Student: The target, a molybdopterin synthase sulfur carrier subunit from a Planctomycetaceae bacterium, ends in a glycine, the last of three in a row.

Its sequence is: MEKSQRQKSAMPTRLLWEPSNGEPVRSSWAMQITVKLMGFLKEKTPPGNTITLVDPTTVEELLNALDVPSELVQVTTINGSFEQDRSRQLADGDELSVIPPVGGG

The starting antibody Fv, numbered sequentially along each chain, is: VH: EVKLVESGGGLVKPGGSLKLSCAASGFTFDDYTMSWVRQTPEKRLEWVATIFPVVGVTYSLDSVKGRFTFFRDNARNTLYLQMSSLRSEDTAMYFCSRGDLDTSDVYWGQGTLVTVSS VL: DVLMTQTPLSLPVGLGDQASISCRSSQSLVLYEGINSLEWYLQKPGQSPKLLIYKASNRDSGVPDRFSGSGSGTDFTLKISRVEAEDLGVYYCFQSLVLPKTFGGGTKLEIK

How does an antibody hold that tail?

Tutor: Glycine has no side chain, so only backbone is available for hydrogen bonding and packing. All structures and binding changes here are computed, and none is confirmed by measurement.

Student: Is heavy-chain Val55→Ile / light-chain Glu39→His predicted to bind better?

Tutor: No, far worse. Light-chain Glu39 in CDR-L1 hydrogen-bonds to the target's Gly104 backbone, while heavy-chain Val55 in CDR-H2 only grazes its Phe82. A rigid histidine may not reproduce that bond, but this candidate has no reliable pose to show it.

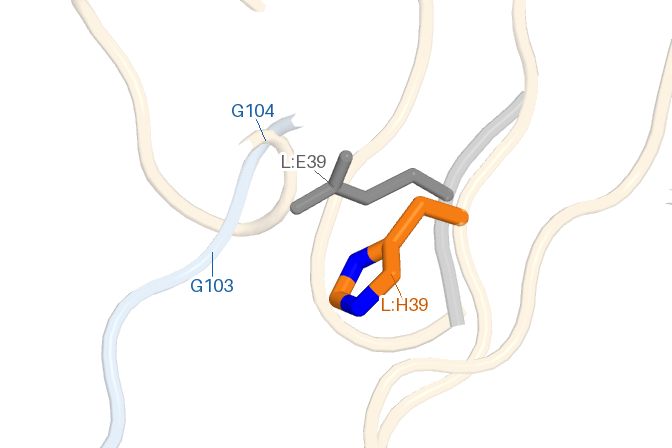
Light-chain Glu39→His overlaid near target Gly103 and Gly104, with the old side chain gray, the new orange and the target blue. Dashes in these pictures mark polar contacts in a single prediction; a bond that most other predictions lack is treated as absent in the text.

Student: What is expected of heavy-chain Asp102→Tyr?

Tutor: Probably unchanged binding. Both side chains pack against target Phe40 from CDR-H3, so the ring seems to add little, although heavy-chain Ser97 gains a bond to the Gly104 backbone.

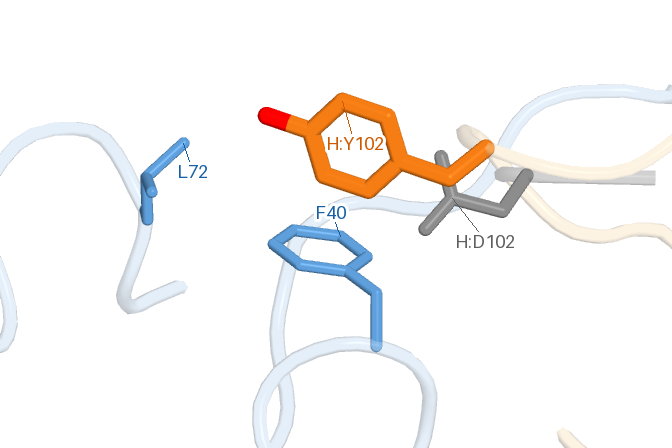
Heavy-chain Asp102→Tyr near target Phe40 and Leu72.

Student: Does heavy-chain Ser35→Gln / light-chain Glu39→Leu lose affinity?

Tutor: Yes, a loss is predicted, and the pose is uncertain. The original residues hydrogen-bond to target Gly105 and Gly104, respectively. Leucine's side chain cannot do that, and glutamine may crowd the tail from CDR-H1.

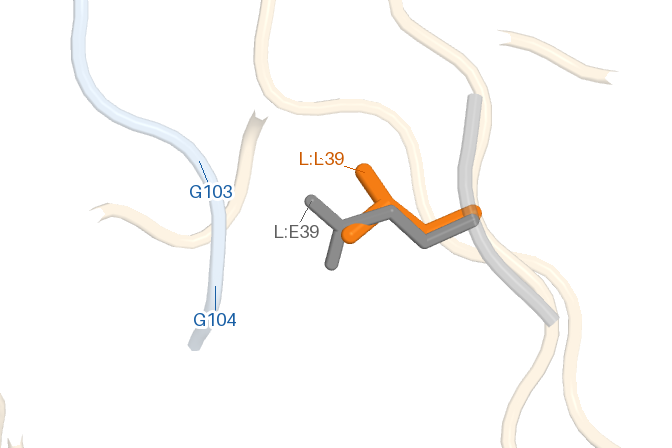
Light-chain Glu39→Leu overlaid near target Gly103 and Gly104.

Student: How does heavy-chain Ser97→Asp / light-chain Glu39→Asn rank against the current lead?

Tutor: Level with it, as modelled. Ser97 in CDR-H3 only brushes target Gly105, whereas aspartate packs there and bonds to its backbone. Asparagine bonds to Gly103 instead of Gly104, which light-chain Lys101 picks up. The rearranged network apparently compensates.

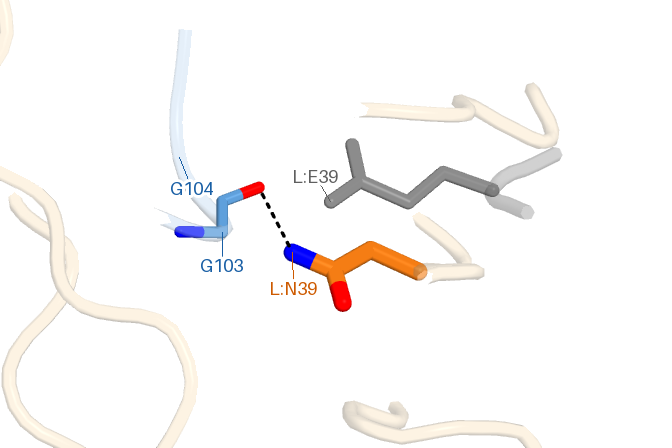
Light-chain Glu39→Asn near target Gly103 and Gly104.

Student: Would heavy-chain Ser97→Gly / Asp100→Pro disrupt binding?

Tutor: Yes, severely in the prediction, leaving no dependable pose. Asp100 makes a backbone-to-backbone bond with target Gly103. Proline lacks an amide hydrogen and could distort CDR-H3, while glycine could loosen it.

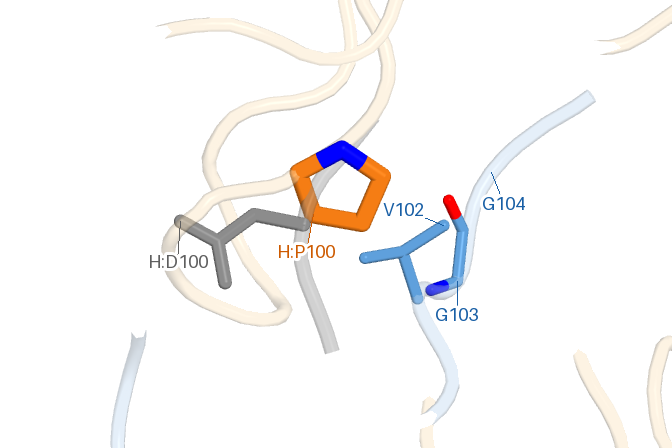
Heavy-chain Asp100→Pro overlaid near target Val102, Gly103 and Gly104.

Student: Does heavy-chain Phe52→Leu / light-chain Tyr32→Pro improve affinity?

Tutor: No, predicted affinity drops, and the pose is unresolved. Phe52 in CDR-H2 lies against target Gln74, Val75 and Ile99, and Tyr32 in CDR-L1 against Pro69 and Leu72. Losing either broad aromatic surface could be responsible.

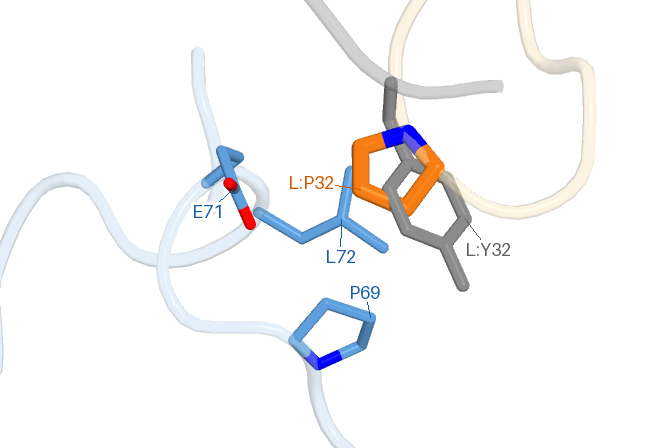
Light-chain Tyr32→Pro near target Pro69, Glu71 and Leu72.

Student: Is heavy-chain Asp102→Glu predicted to be the better binder?

Tutor: No, comparable. The longer acid rests on target Gly39 instead of Phe40, again suggesting a tolerant position.

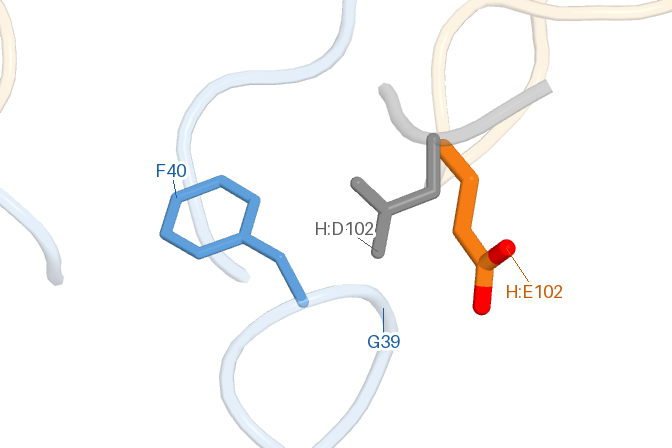
Heavy-chain Asp102→Glu near target Gly39 and Phe40.

Student: What is the expected outcome of heavy-chain Ser97→Thr / light-chain Phe94→Asn?

Tutor: Probably greatly diminished binding, with no trustworthy pose. Phe94 in CDR-L3 packs against target Gly104 and Gly105. Asparagine may remove a wall of the tail's pocket, or threonine's extra methyl may crowd it.

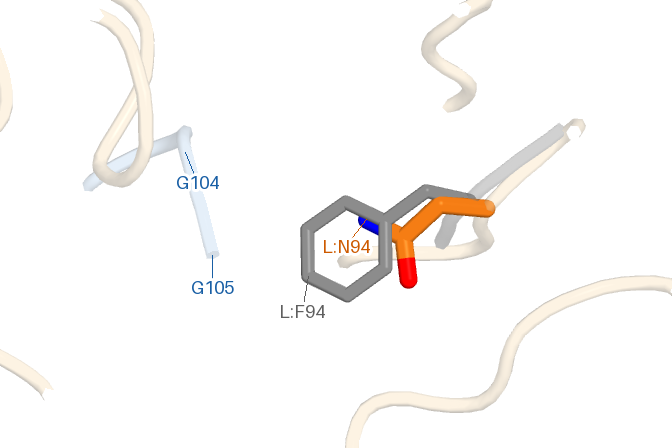
Light-chain Phe94→Asn overlaid near target Gly104 and Gly105.

Student: Does heavy-chain Val55→Ile / Val106→Gly cost affinity?

Tutor: Yes, according to the prediction, which finds no convincing pose. Val106 in CDR-H3 cushions target Gly104, and glycine could leave a gap. Still, Ile55 appears in both this and an earlier weaker candidate, so it may share the blame.

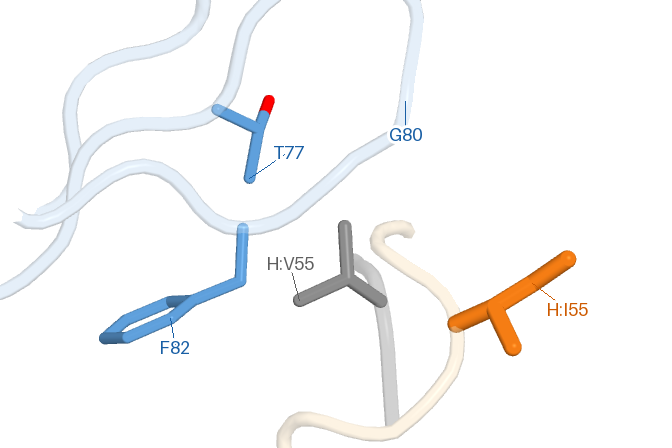
Heavy-chain Val55→Ile near target Thr77, Gly80 and Phe82.

Student: Where does light-chain Glu39→Asp rank?

Tutor: Below the current lead in predicted binding, without a settled pose. The charge is unchanged, so the shorter chain may fail to reach target Gly104. Asparagine is equally short, but it can also donate hydrogen bonds, and it came with heavy-chain Asp97.

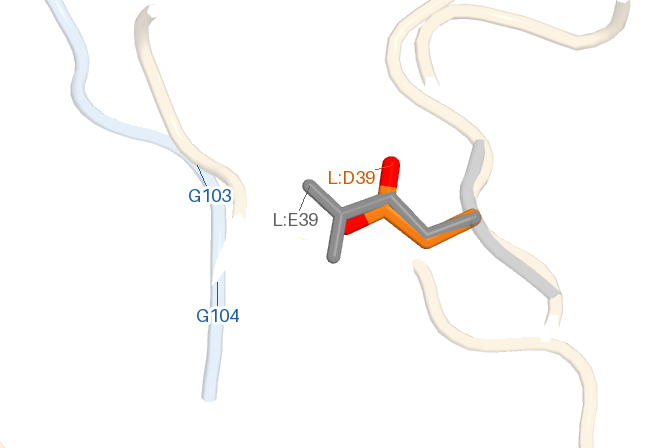
Light-chain Glu39→Asp overlaid near target Gly103 and Gly104.

Student: Would heavy-chain Val54→Thr / light-chain Ser96→Tyr disrupt binding?

Tutor: No, it enhances predicted binding and becomes the current lead. Ser96 in CDR-L3 hardly reaches the target, whereas tyrosine covers Pro101, Val102 and Gly103, plausibly filling spare room. Threonine in CDR-H2 keeps the contact with target Thr77 and adds Gly80. Heavy-chain Ser97 and Trp108 and light-chain Lys101 also gain bonds to the tail's backbone, though heavy-chain Phe52 leaves Gln74.

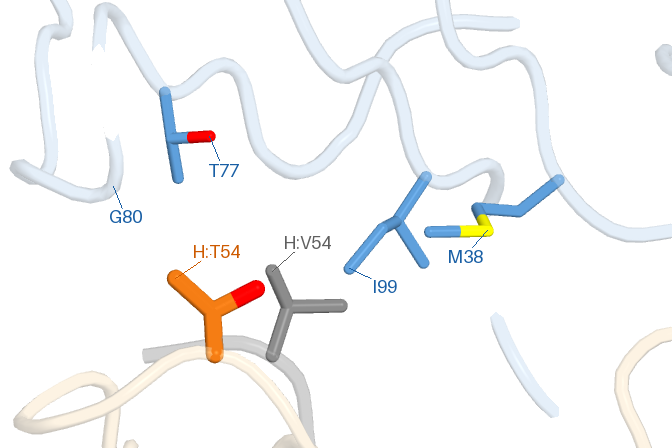
Heavy-chain Val54→Thr near target Met38, Thr77, Gly80 and Ile99.

Student: Does light-chain Tyr96→Gln improve affinity?

Tutor: No, computed affinity falls sharply, and no clear pose remains. This single mutation shows that the position matters: flexible, polar glutamine presumably cannot replace a flat ring against target Pro101 through Gly103.

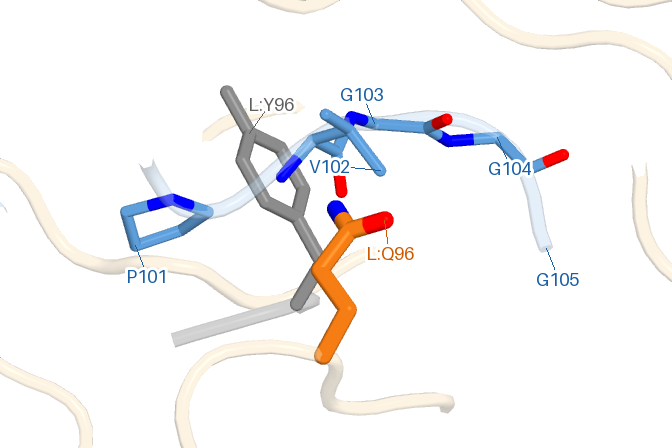
Light-chain Tyr96→Gln near target Pro101 through Gly105.

Student: Is heavy-chain Phe52→Tyr / light-chain Leu97→Ser predicted to bind better?

Tutor: Yes, and it becomes the current lead. Tyrosine keeps the packing on target Val75 and Ile99 and adds a hydrogen bond to Gln74. In CDR-L3, leucine only skims Gln74 and serine only skims Pro101. Light-chain Tyr32 shifts from Pro69 and Glu71 to Lys44, and light-chain Ile35 meets Phe40. The new hydroxyl on the ring may help, but neither mutation is isolated.

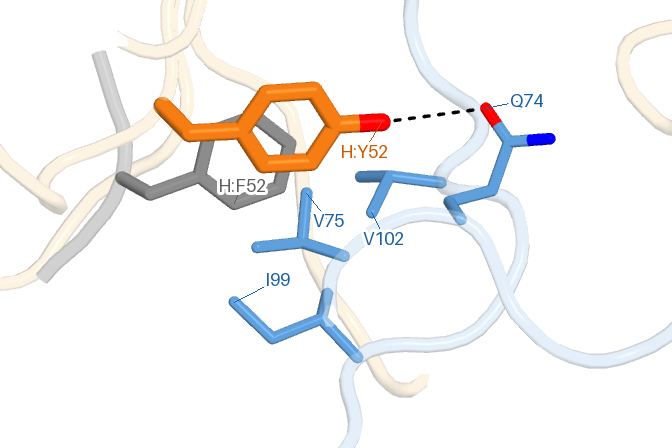
Heavy-chain Phe52→Tyr near target Gln74, Val75, Ile99 and Val102.

Student: What is expected of heavy-chain Thr33→Ile?

Tutor: Probably improved binding, so it is carried forward. Both residues contact target Val102 from CDR-H1, but isoleucine's larger, wholly nonpolar side chain likely suits valine better. Heavy-chain Thr54 also reaches target Phe82.

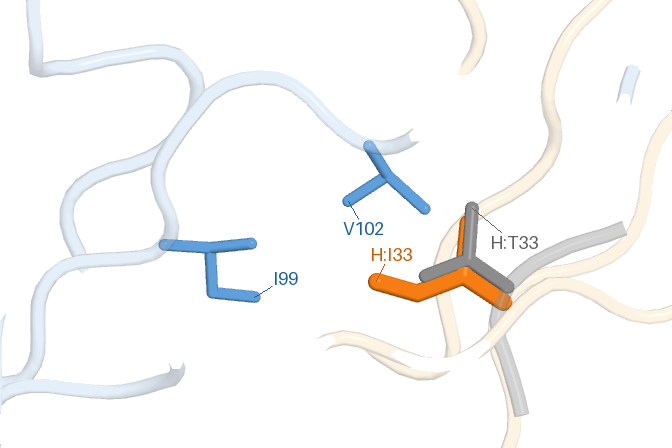
Heavy-chain Thr33→Ile near target Ile99 and Val102.

Student: Does light-chain Glu33→Asn lose affinity?

Tutor: Yes, in the model. Glu33 in CDR-L1 sits near target Glu43, and asparagine removes that like-charge pairing and packs on Leu72, which leaves the decline unexplained locally. Rearrangement in CDR-H2 may matter, including heavy-chain Tyr59 losing its bond to the Gln74 backbone.

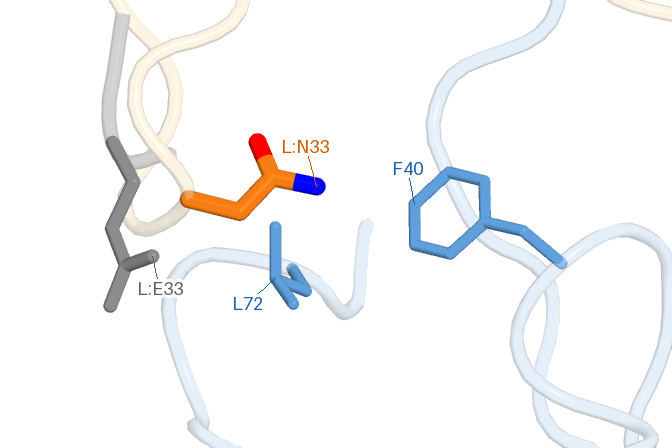
Light-chain Glu33→Asn near target Phe40 and Leu72.

Student: How does heavy-chain Thr54→Val / Gly56→Asn rank?

Tutor: Level with the current lead in the prediction. Valine keeps target Thr77 but loses Phe82, and neither residue at 56 makes steady contact. This suggests that light-chain Tyr96 supplied more of the earlier gain than Thr54 did.

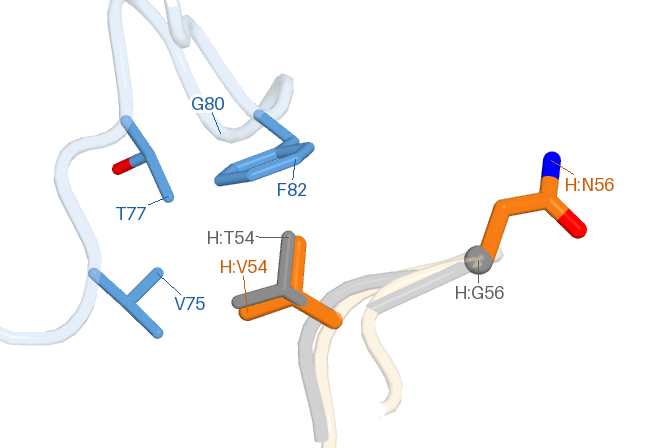
Heavy-chain Thr54→Val / Gly56→Asn near target Val75, Thr77, Gly80 and Phe82.

Student: Would heavy-chain Val106→Thr disrupt binding?

Tutor: No, modelled binding looks undisturbed. Threonine shares valine's branched shape and still packs on target Gly104, so filling the space may matter more than polarity.

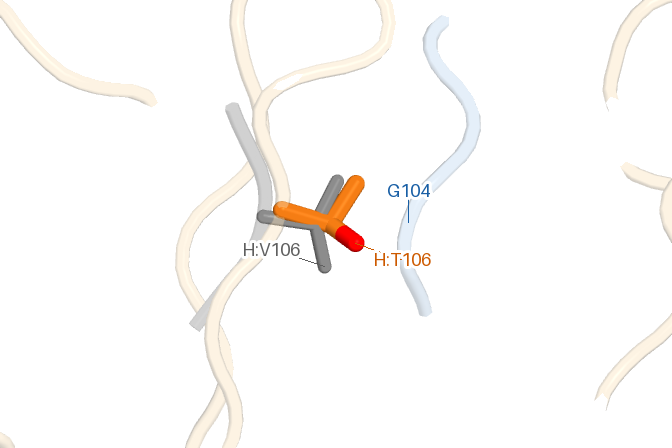
Heavy-chain Val106→Thr near target Gly104.

Student: Does heavy-chain Asp100→Glu / light-chain Ile35→Asn improve affinity?

Tutor: No, predicted affinity drops. In the current lead, Asp100 only brushes target Val102, and glutamate does little more. Ile35 in CDR-L1 packs on target Phe40, whereas asparagine makes no lasting contact. That lost hydrophobic contact is a plausible cause, though contacts shift elsewhere too.

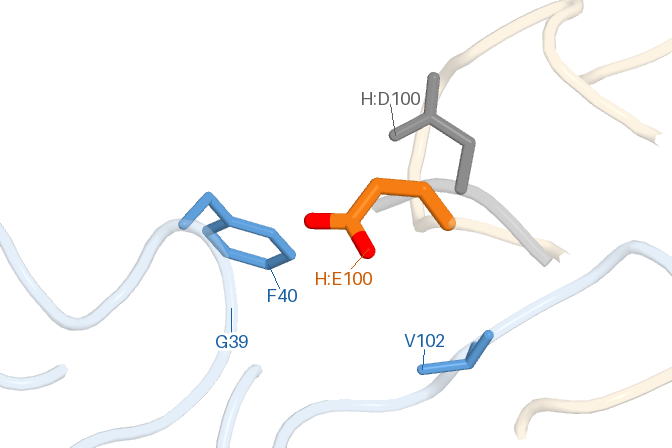
Heavy-chain Asp100→Glu near target Gly39, Phe40 and Val102.

Student: Which design is best overall?

Tutor: The one carrying heavy-chain Thr33→Ile / Phe52→Tyr / Val54→Thr and light-chain Ser96→Tyr / Leu97→Ser. It is predicted to bind far better than the start, with a confidently modelled interface.

Its sequence is: VH: EVKLVESGGGLVKPGGSLKLSCAASGFTFDDYIMSWVRQTPEKRLEWVATIYPTVGVTYSLDSVKGRFTFFRDNARNTLYLQMSSLRSEDTAMYFCSRGDLDTSDVYWGQGTLVTVSS VL: DVLMTQTPLSLPVGLGDQASISCRSSQSLVLYEGINSLEWYLQKPGQSPKLLIYKASNRDSGVPDRFSGSGSGTDFTLKISRVEAEDLGVYYCFQYSVLPKTFGGGTKLEIK

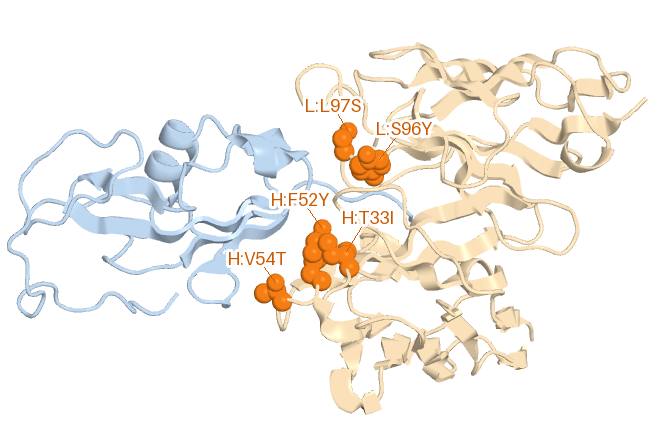
The final complex, with the target pale blue, the binder pale orange and side chains that differ from the start as orange spheres.

Student: What does this target want from a binder?

Tutor: The predictions favor a snug pocket that hydrogen-bonds to the tail's backbone. Light-chain Glu39 and Lys101 and heavy-chain Ser35, Ser97 and Trp108 supply the bonds, while light-chain Phe94 and valine or threonine at heavy-chain 106 line the pocket. Target Pro101 through Gly103 suit a ring at light-chain 96, and Val102 suits isoleucine at heavy-chain 33.

Beyond the tail, they favor tyrosine at heavy-chain 52 over target Val75 and Ile99, although its bond to Gln74 is absent from the final model. Light-chain Leu31, Tyr32 and Ile35 provide nonpolar cover around target Phe40. Heavy-chain Asp102 ends in a salt bridge with target Lys42, but the position tolerated other residues earlier.

They argue against trading light-chain Tyr96 for glutamine, shortening light-chain Glu39 on its own, or assuming that removing a like-charge pairing helps. Paired mutations also caution against stripping other aromatic contacts or putting proline and glycine into CDR-H3.